The target is the ubiquitin-like protein ATG12 from Stramenopiles.

Target sequence: MSDPSSENANTNGQGNPAAEEKVKVHFVAVGSAPMMKKTKFQIGADQRFSSVITFLRKILKLSGTGSSLFLYCNSAFAPGPDECVGDLRDCFNVRGELVINYSLQEAWG

Starting minibinder sequence: SMLSIPVRAELRALLAQLAAAINEDRELSWAVKLHLIWLYLRVMRAIKTPDAARYIRAIEDLYREVRRLSDSPEEGRLVREIRRTIYENS

Every structure and outcome here reflects a computational prediction of the interface, and none has been measured at the bench.

Trial 1. Under M44Y, predicted binding to the target is worse than for the starting design. M44, on the binder's second helix, rests against target D87. With tyrosine there, the complex can no longer be placed with confidence, perhaps because a rigid ring does not fit where a flexible chain does. The starting design stays.

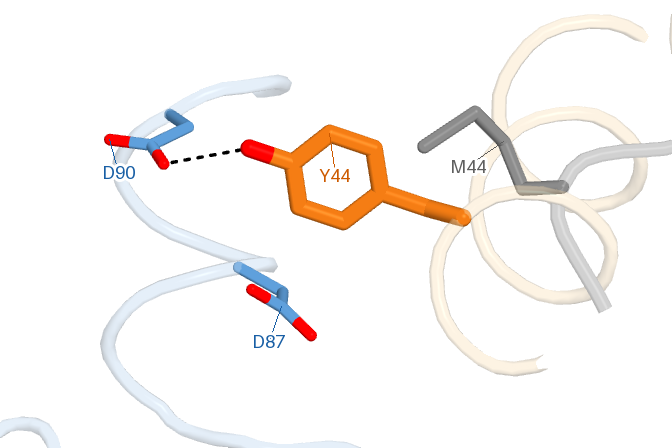
M44Y beside target D87 and D90, with the old side chain in gray, the new one in orange and target residues in blue. Only one of the repeated predictions is pictured each time, with dashes for its possible hydrogen bonds; the text follows the consensus of the predictions, so the two can differ.

Trial 2. With W30Q in place, the binder is predicted to outbind the starting design. On the second helix, W30 lies against target N74, whereas Q30 only grazes target A76. A smaller polar side chain may suit this target loop better than a bulky ring. W30Q is carried forward.

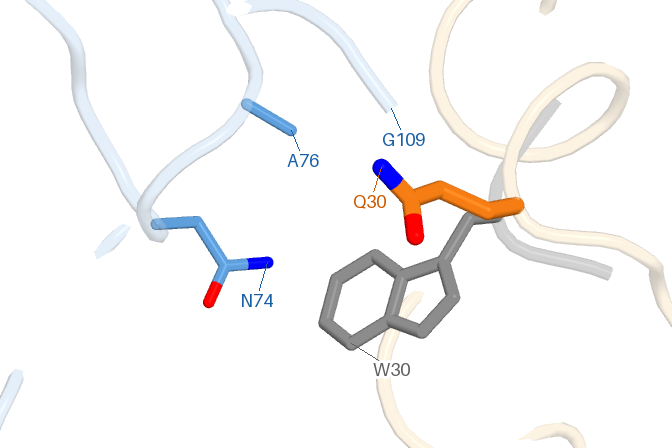
W30Q with target N74, A76 and G109.

Trial 3. R12K, compared with the best design so far, is predicted to reduce affinity. From the first helix, R12 forms salt bridges with target E21 and D90, despite the like charge of target R89 nearby. K12 keeps the charge but only brushes D90, suggesting that arginine's reach and broad guanidinium group matter. R12 stays.

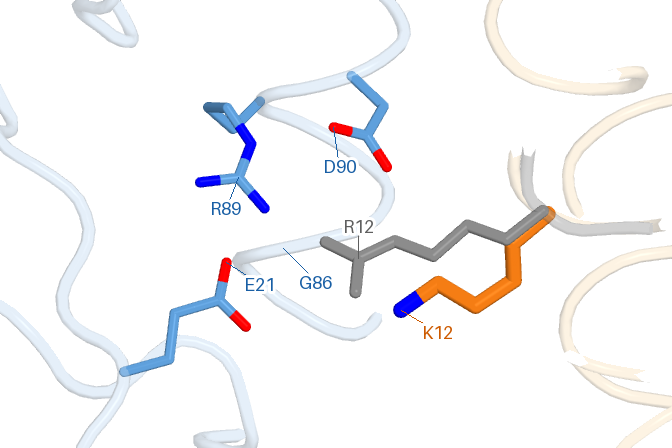
R12K among target E21, G86, R89 and D90.

Trial 4. Under W38R, modelled binding is better. Both side chains lean from the second helix onto target F77, but arginine also donates a hydrogen bond to the backbone of target A78. Binder R45 also settles against target E83. The gain plausibly comes from adding a polar anchor while keeping the packing. W38R is carried forward.

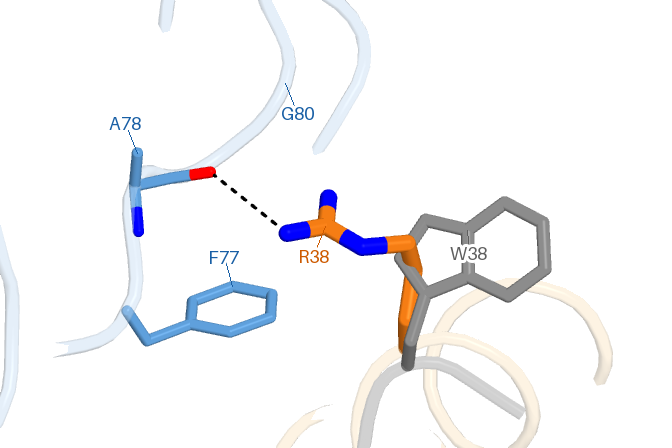
W38R next to target F77, A78 and G80.

Trial 5. With Q30Y in place, the binder is expected to underperform the best design so far. Q30 lightly touches target N74 and A76, while Y30 hydrogen-bonds to the N74 backbone and sits against A76. These closer contacts do not explain the loss, though tyrosine now joins tryptophan in ranking below glutamine here. Q30 stays.

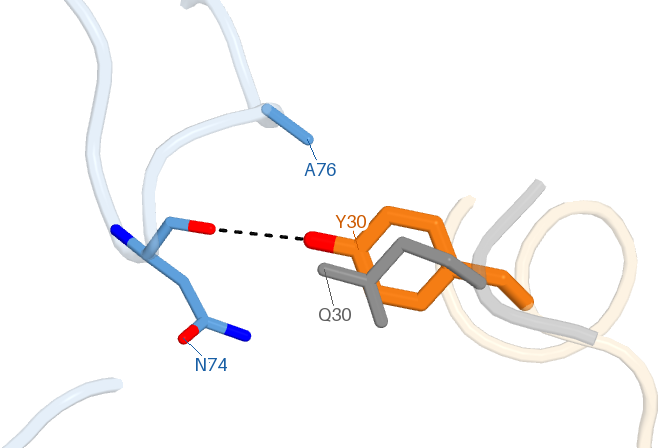
Q30Y with target N74 and A76.

Trial 6. R38I is predicted to reduce affinity sharply relative to the best design so far. Isoleucine still meets target F77, but its short hydrocarbon side chain cannot hydrogen-bond to the backbone of target A78. As with tryptophan, contact with F77 alone seems to offer less than arginine does. R38 stays.

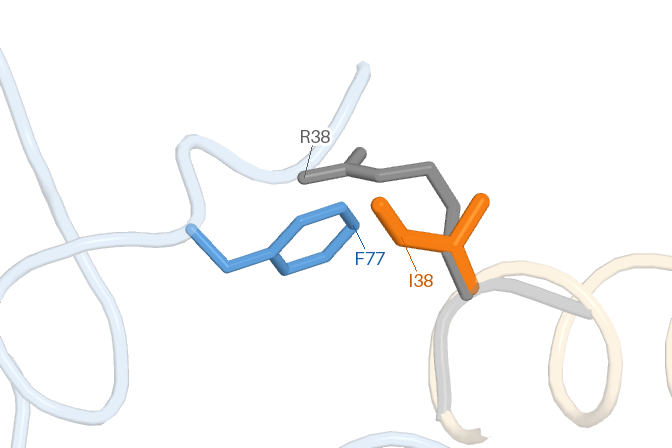
R38I against target F77, with the old binder laid onto the new pose.

Trial 7. Under K48F, computed binding is far worse. K48, on the second helix, forms a salt bridge with target D87, and the phenylalanine variant finds no reliable placement on the target. Removing a charged partner from this acidic patch is a likely cause. K48 stays.

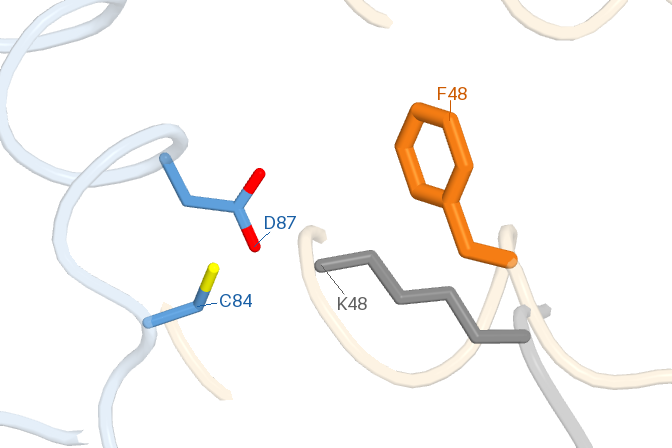
K48F near target C84 and D87.

Trial 8. With M44Y in place, now alongside Q30 and R38, the binder is predicted to fall far short of the best design so far. Methionine's contact with target D87 again gives way to an uncertain binding arrangement. The swaps kept elsewhere do not appear to make tyrosine tolerable, and M44 stays.

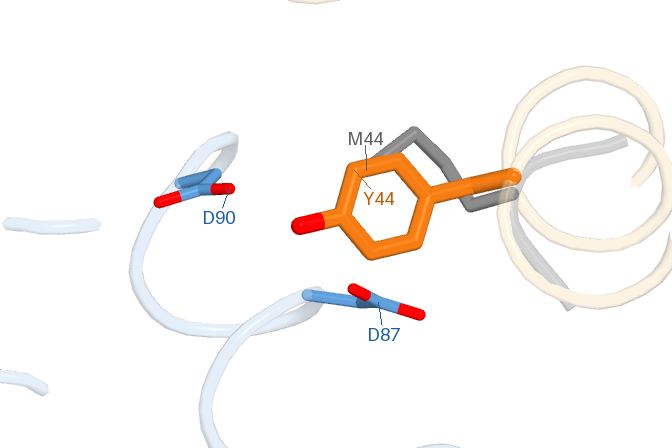
M44Y near target D87 and D90, with the variant laid onto the earlier design's pose.

Trial 9. R12L, compared with the best design so far, is predicted to weaken affinity greatly. The salt bridge to target D90 disappears, and leucine makes no lasting contact in its place. Binder R38 also loses its hydrogen bond to target A78, so R12 may help hold the wider interface in register. R12 stays.

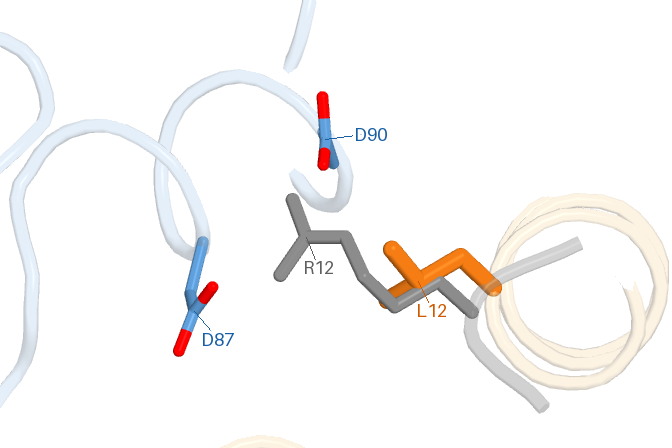
R12L with target D87 and D90.

Trial 10. Under K48Y, predicted binding is much worse. The salt bridge to target D87 is lost, Y48 merely skims target G15, and the binder shifts. Binder Y40 gains a hydrogen bond to target D90, but binder R38 loses its bond to target A78 and binder R45 its packing against target E83. Both aromatic replacements point to a need for the charge pair, and K48 stays.

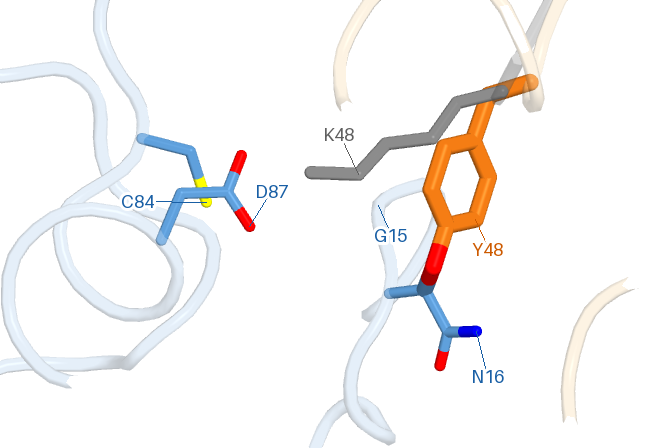
K48Y with target G15, N16, C84 and D87.

Trial 11. With A19S in place, the binder is expected to bind less well than the best design so far. On the first helix, alanine and serine alike make only glancing contact with target C91, so the contacts leave the result unexplained. Serine's lower helix propensity is one possibility. A19 stays.

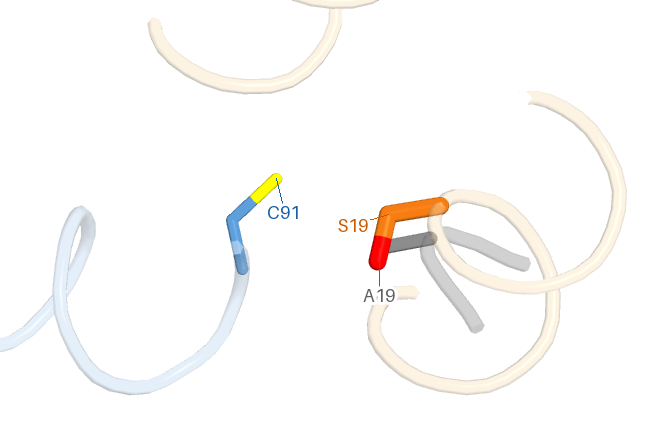
A19S opposite target C91.

Trial 12. R45M is predicted to lower affinity relative to the best design so far. On the second helix, R45 lies along target D82 and E83 and forms a salt bridge with E83. Methionine keeps the packing without the charge, which probably leaves E83 short of a positive partner. R45 stays.

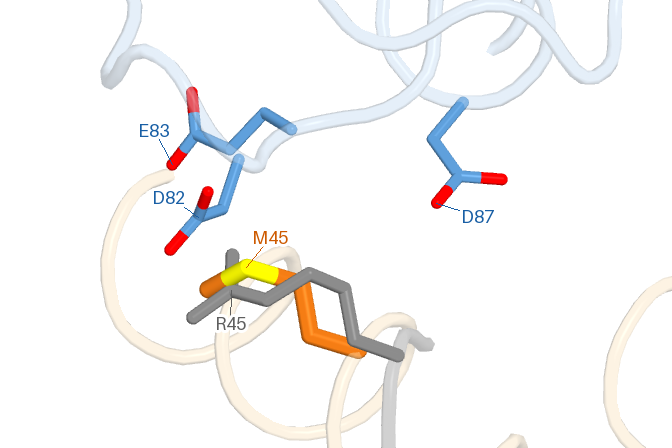
R45M beside target D82, E83 and D87.

Trial 13. Under L34N, computed binding improves. L34, on the second helix, rests on target A76 and F77. Asparagine keeps the F77 contact and hydrogen-bonds to the A76 backbone, although binder R45 loses its packing against target E83. As at binder position 38, this loop seems to reward a side chain that both touches F77 and pairs with the neighboring backbone. L34N is carried forward.

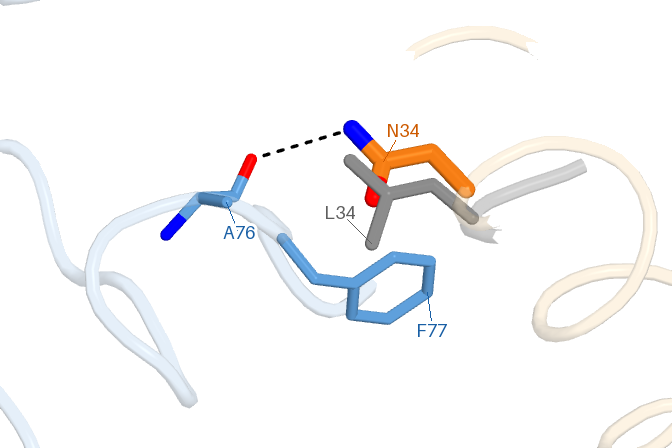
L34N with target A76 and F77.

Trial 14. With L41H in place, the binder is predicted to trail the best design so far by a wide margin. L41 reaches from the second helix into a site lined by target F77, E83, D87 and L88. Histidine touches the same residues, and binder R45 gains contact with target D82, so the contacts alone do not explain the drop. A polar ring may be costly to bury beside F77 and L88. L41 stays.

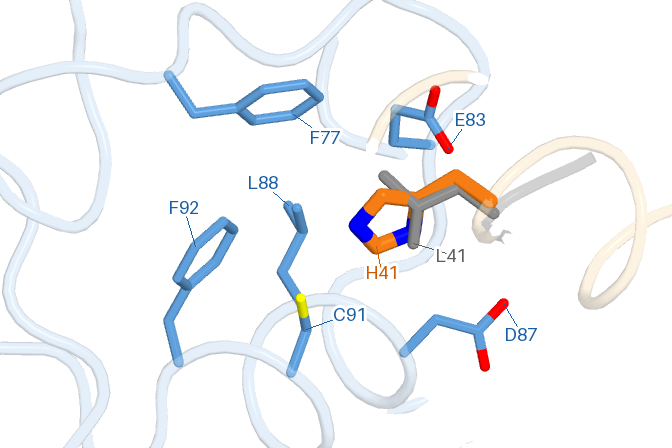
L41H among target F77, E83, D87, L88, C91 and F92.

Trial 15. A16T, compared with the best design so far, is predicted to leave affinity about the same. In this design, A16 on the first helix has no consistent contact with the target, and threonine only just reaches target D90. So light a touch apparently adds little, and A16 stays.

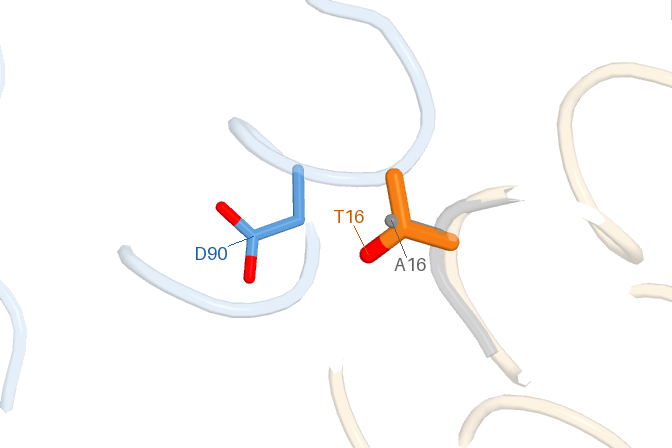
A16T near target D90.

Trial 16. Under R45A, modelled binding is essentially unaffected. Alanine gives up the salt bridge to target E83 and only grazes target D87, but binder R38 now pairs with E83. This compensation, not seen with R45M in the earlier design, may explain why losing the charge is tolerated here. R45 stays.

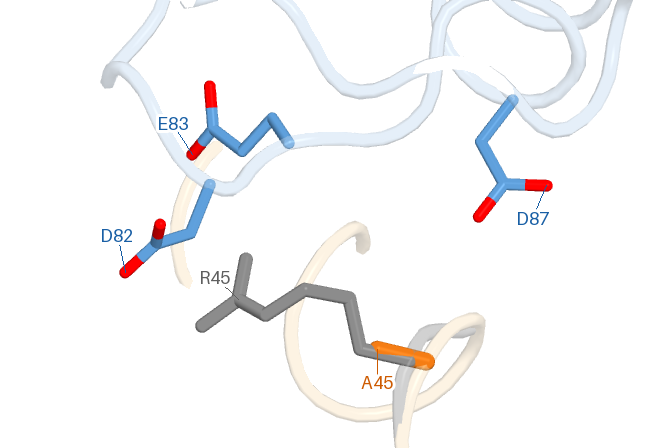
R45A with target D82, E83 and D87.

Trial 17. With L41D in place, the binder is expected to bind far more weakly than the best design so far. Leucine nestles among target F77, E83, D87 and L88, whereas the aspartate variant cannot be positioned reliably. A carboxylate here would probably sacrifice hydrophobic packing and repel the target's acidic side chains. L41 stays.

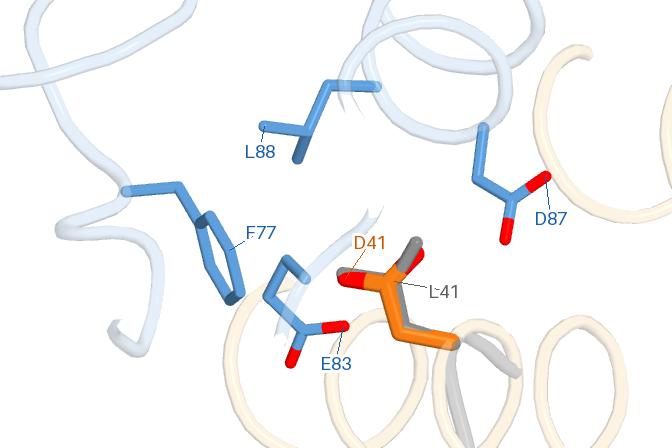
L41D among target F77, E83, D87 and L88, with the variant laid onto the earlier design's pose.

Trial 18. Y40I, compared with the best design so far, is predicted to enhance affinity. On the second helix, Y40 presses against target C91, which I40 scarcely reaches. Elsewhere, binder A16 gains packing against target D90, binder N23 against target F92, and binder L41 against target C91. The smaller side chain may let both helices sit closer to the target. Y40I is kept.

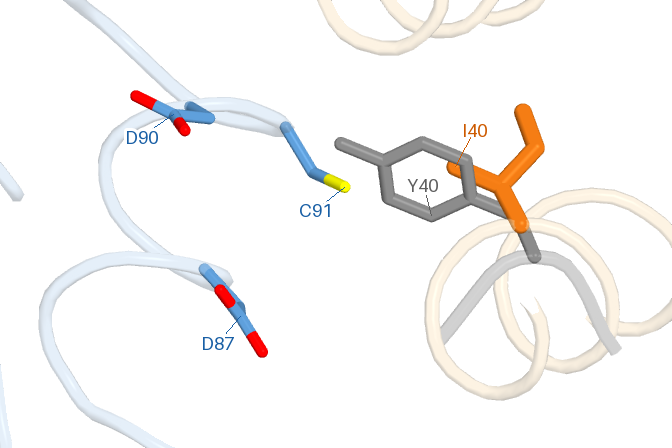
Y40I beside target D87, D90 and C91.

The best design overall carries W30Q, L34N, W38R and Y40I. Its predicted binding is far better than that of the starting design, and its interface is modelled with confidence.

Final sequence: SMLSIPVRAELRALLAQLAAAINEDRELSQAVKNHLIRLILRVMRAIKTPDAARYIRAIEDLYREVRRLSDSPEEGRLVREIRRTIYENS

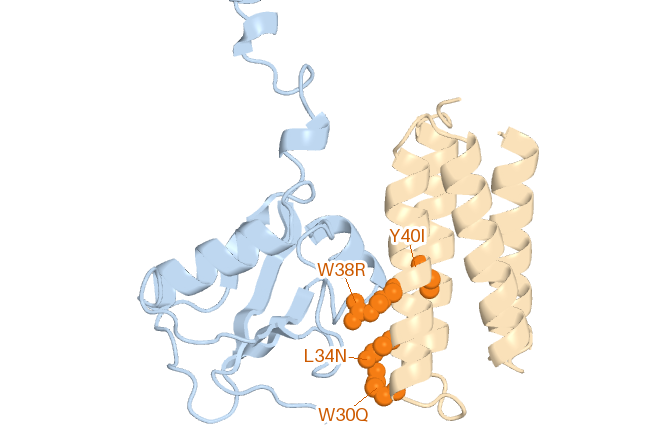
The whole final complex, with the target in pale blue, the binder in pale orange and side chains that differ from the start as orange spheres.

The predictions favor a hydrophobic center with polar anchors around it. At the center, binder L41 meets target F77, L88 and C91, and flexible binder M44 lies against target D87 and C91. Binder I37 covers target F77 and F92, and binder N23 hydrogen-bonds to the target C91 backbone, though neither is varied here. Near C91, alanine is preferred to serine at binder position 19, and isoleucine to tyrosine at 40.

Along the target's F77 loop, the favored side chains both pack and hydrogen-bond: binder N34 to the backbone of target A76, and binder R38 to that of target A78, with binder Q30 at the edge. The acidic surface calls for positive partners, chiefly binder R12 for target D90 and binder K48 for target D87, although the R12 bridge is not among the final model's contacts. Target E83 also appears to want an arginine, from binder position 45 or 38.

In the binder, the predictions argue against aromatic rings at 30, 44 and 48, polar or acidic residues at 41, lysine or leucine at 12, and side chains at 34 or 38 that pack without bonding to the target's backbone.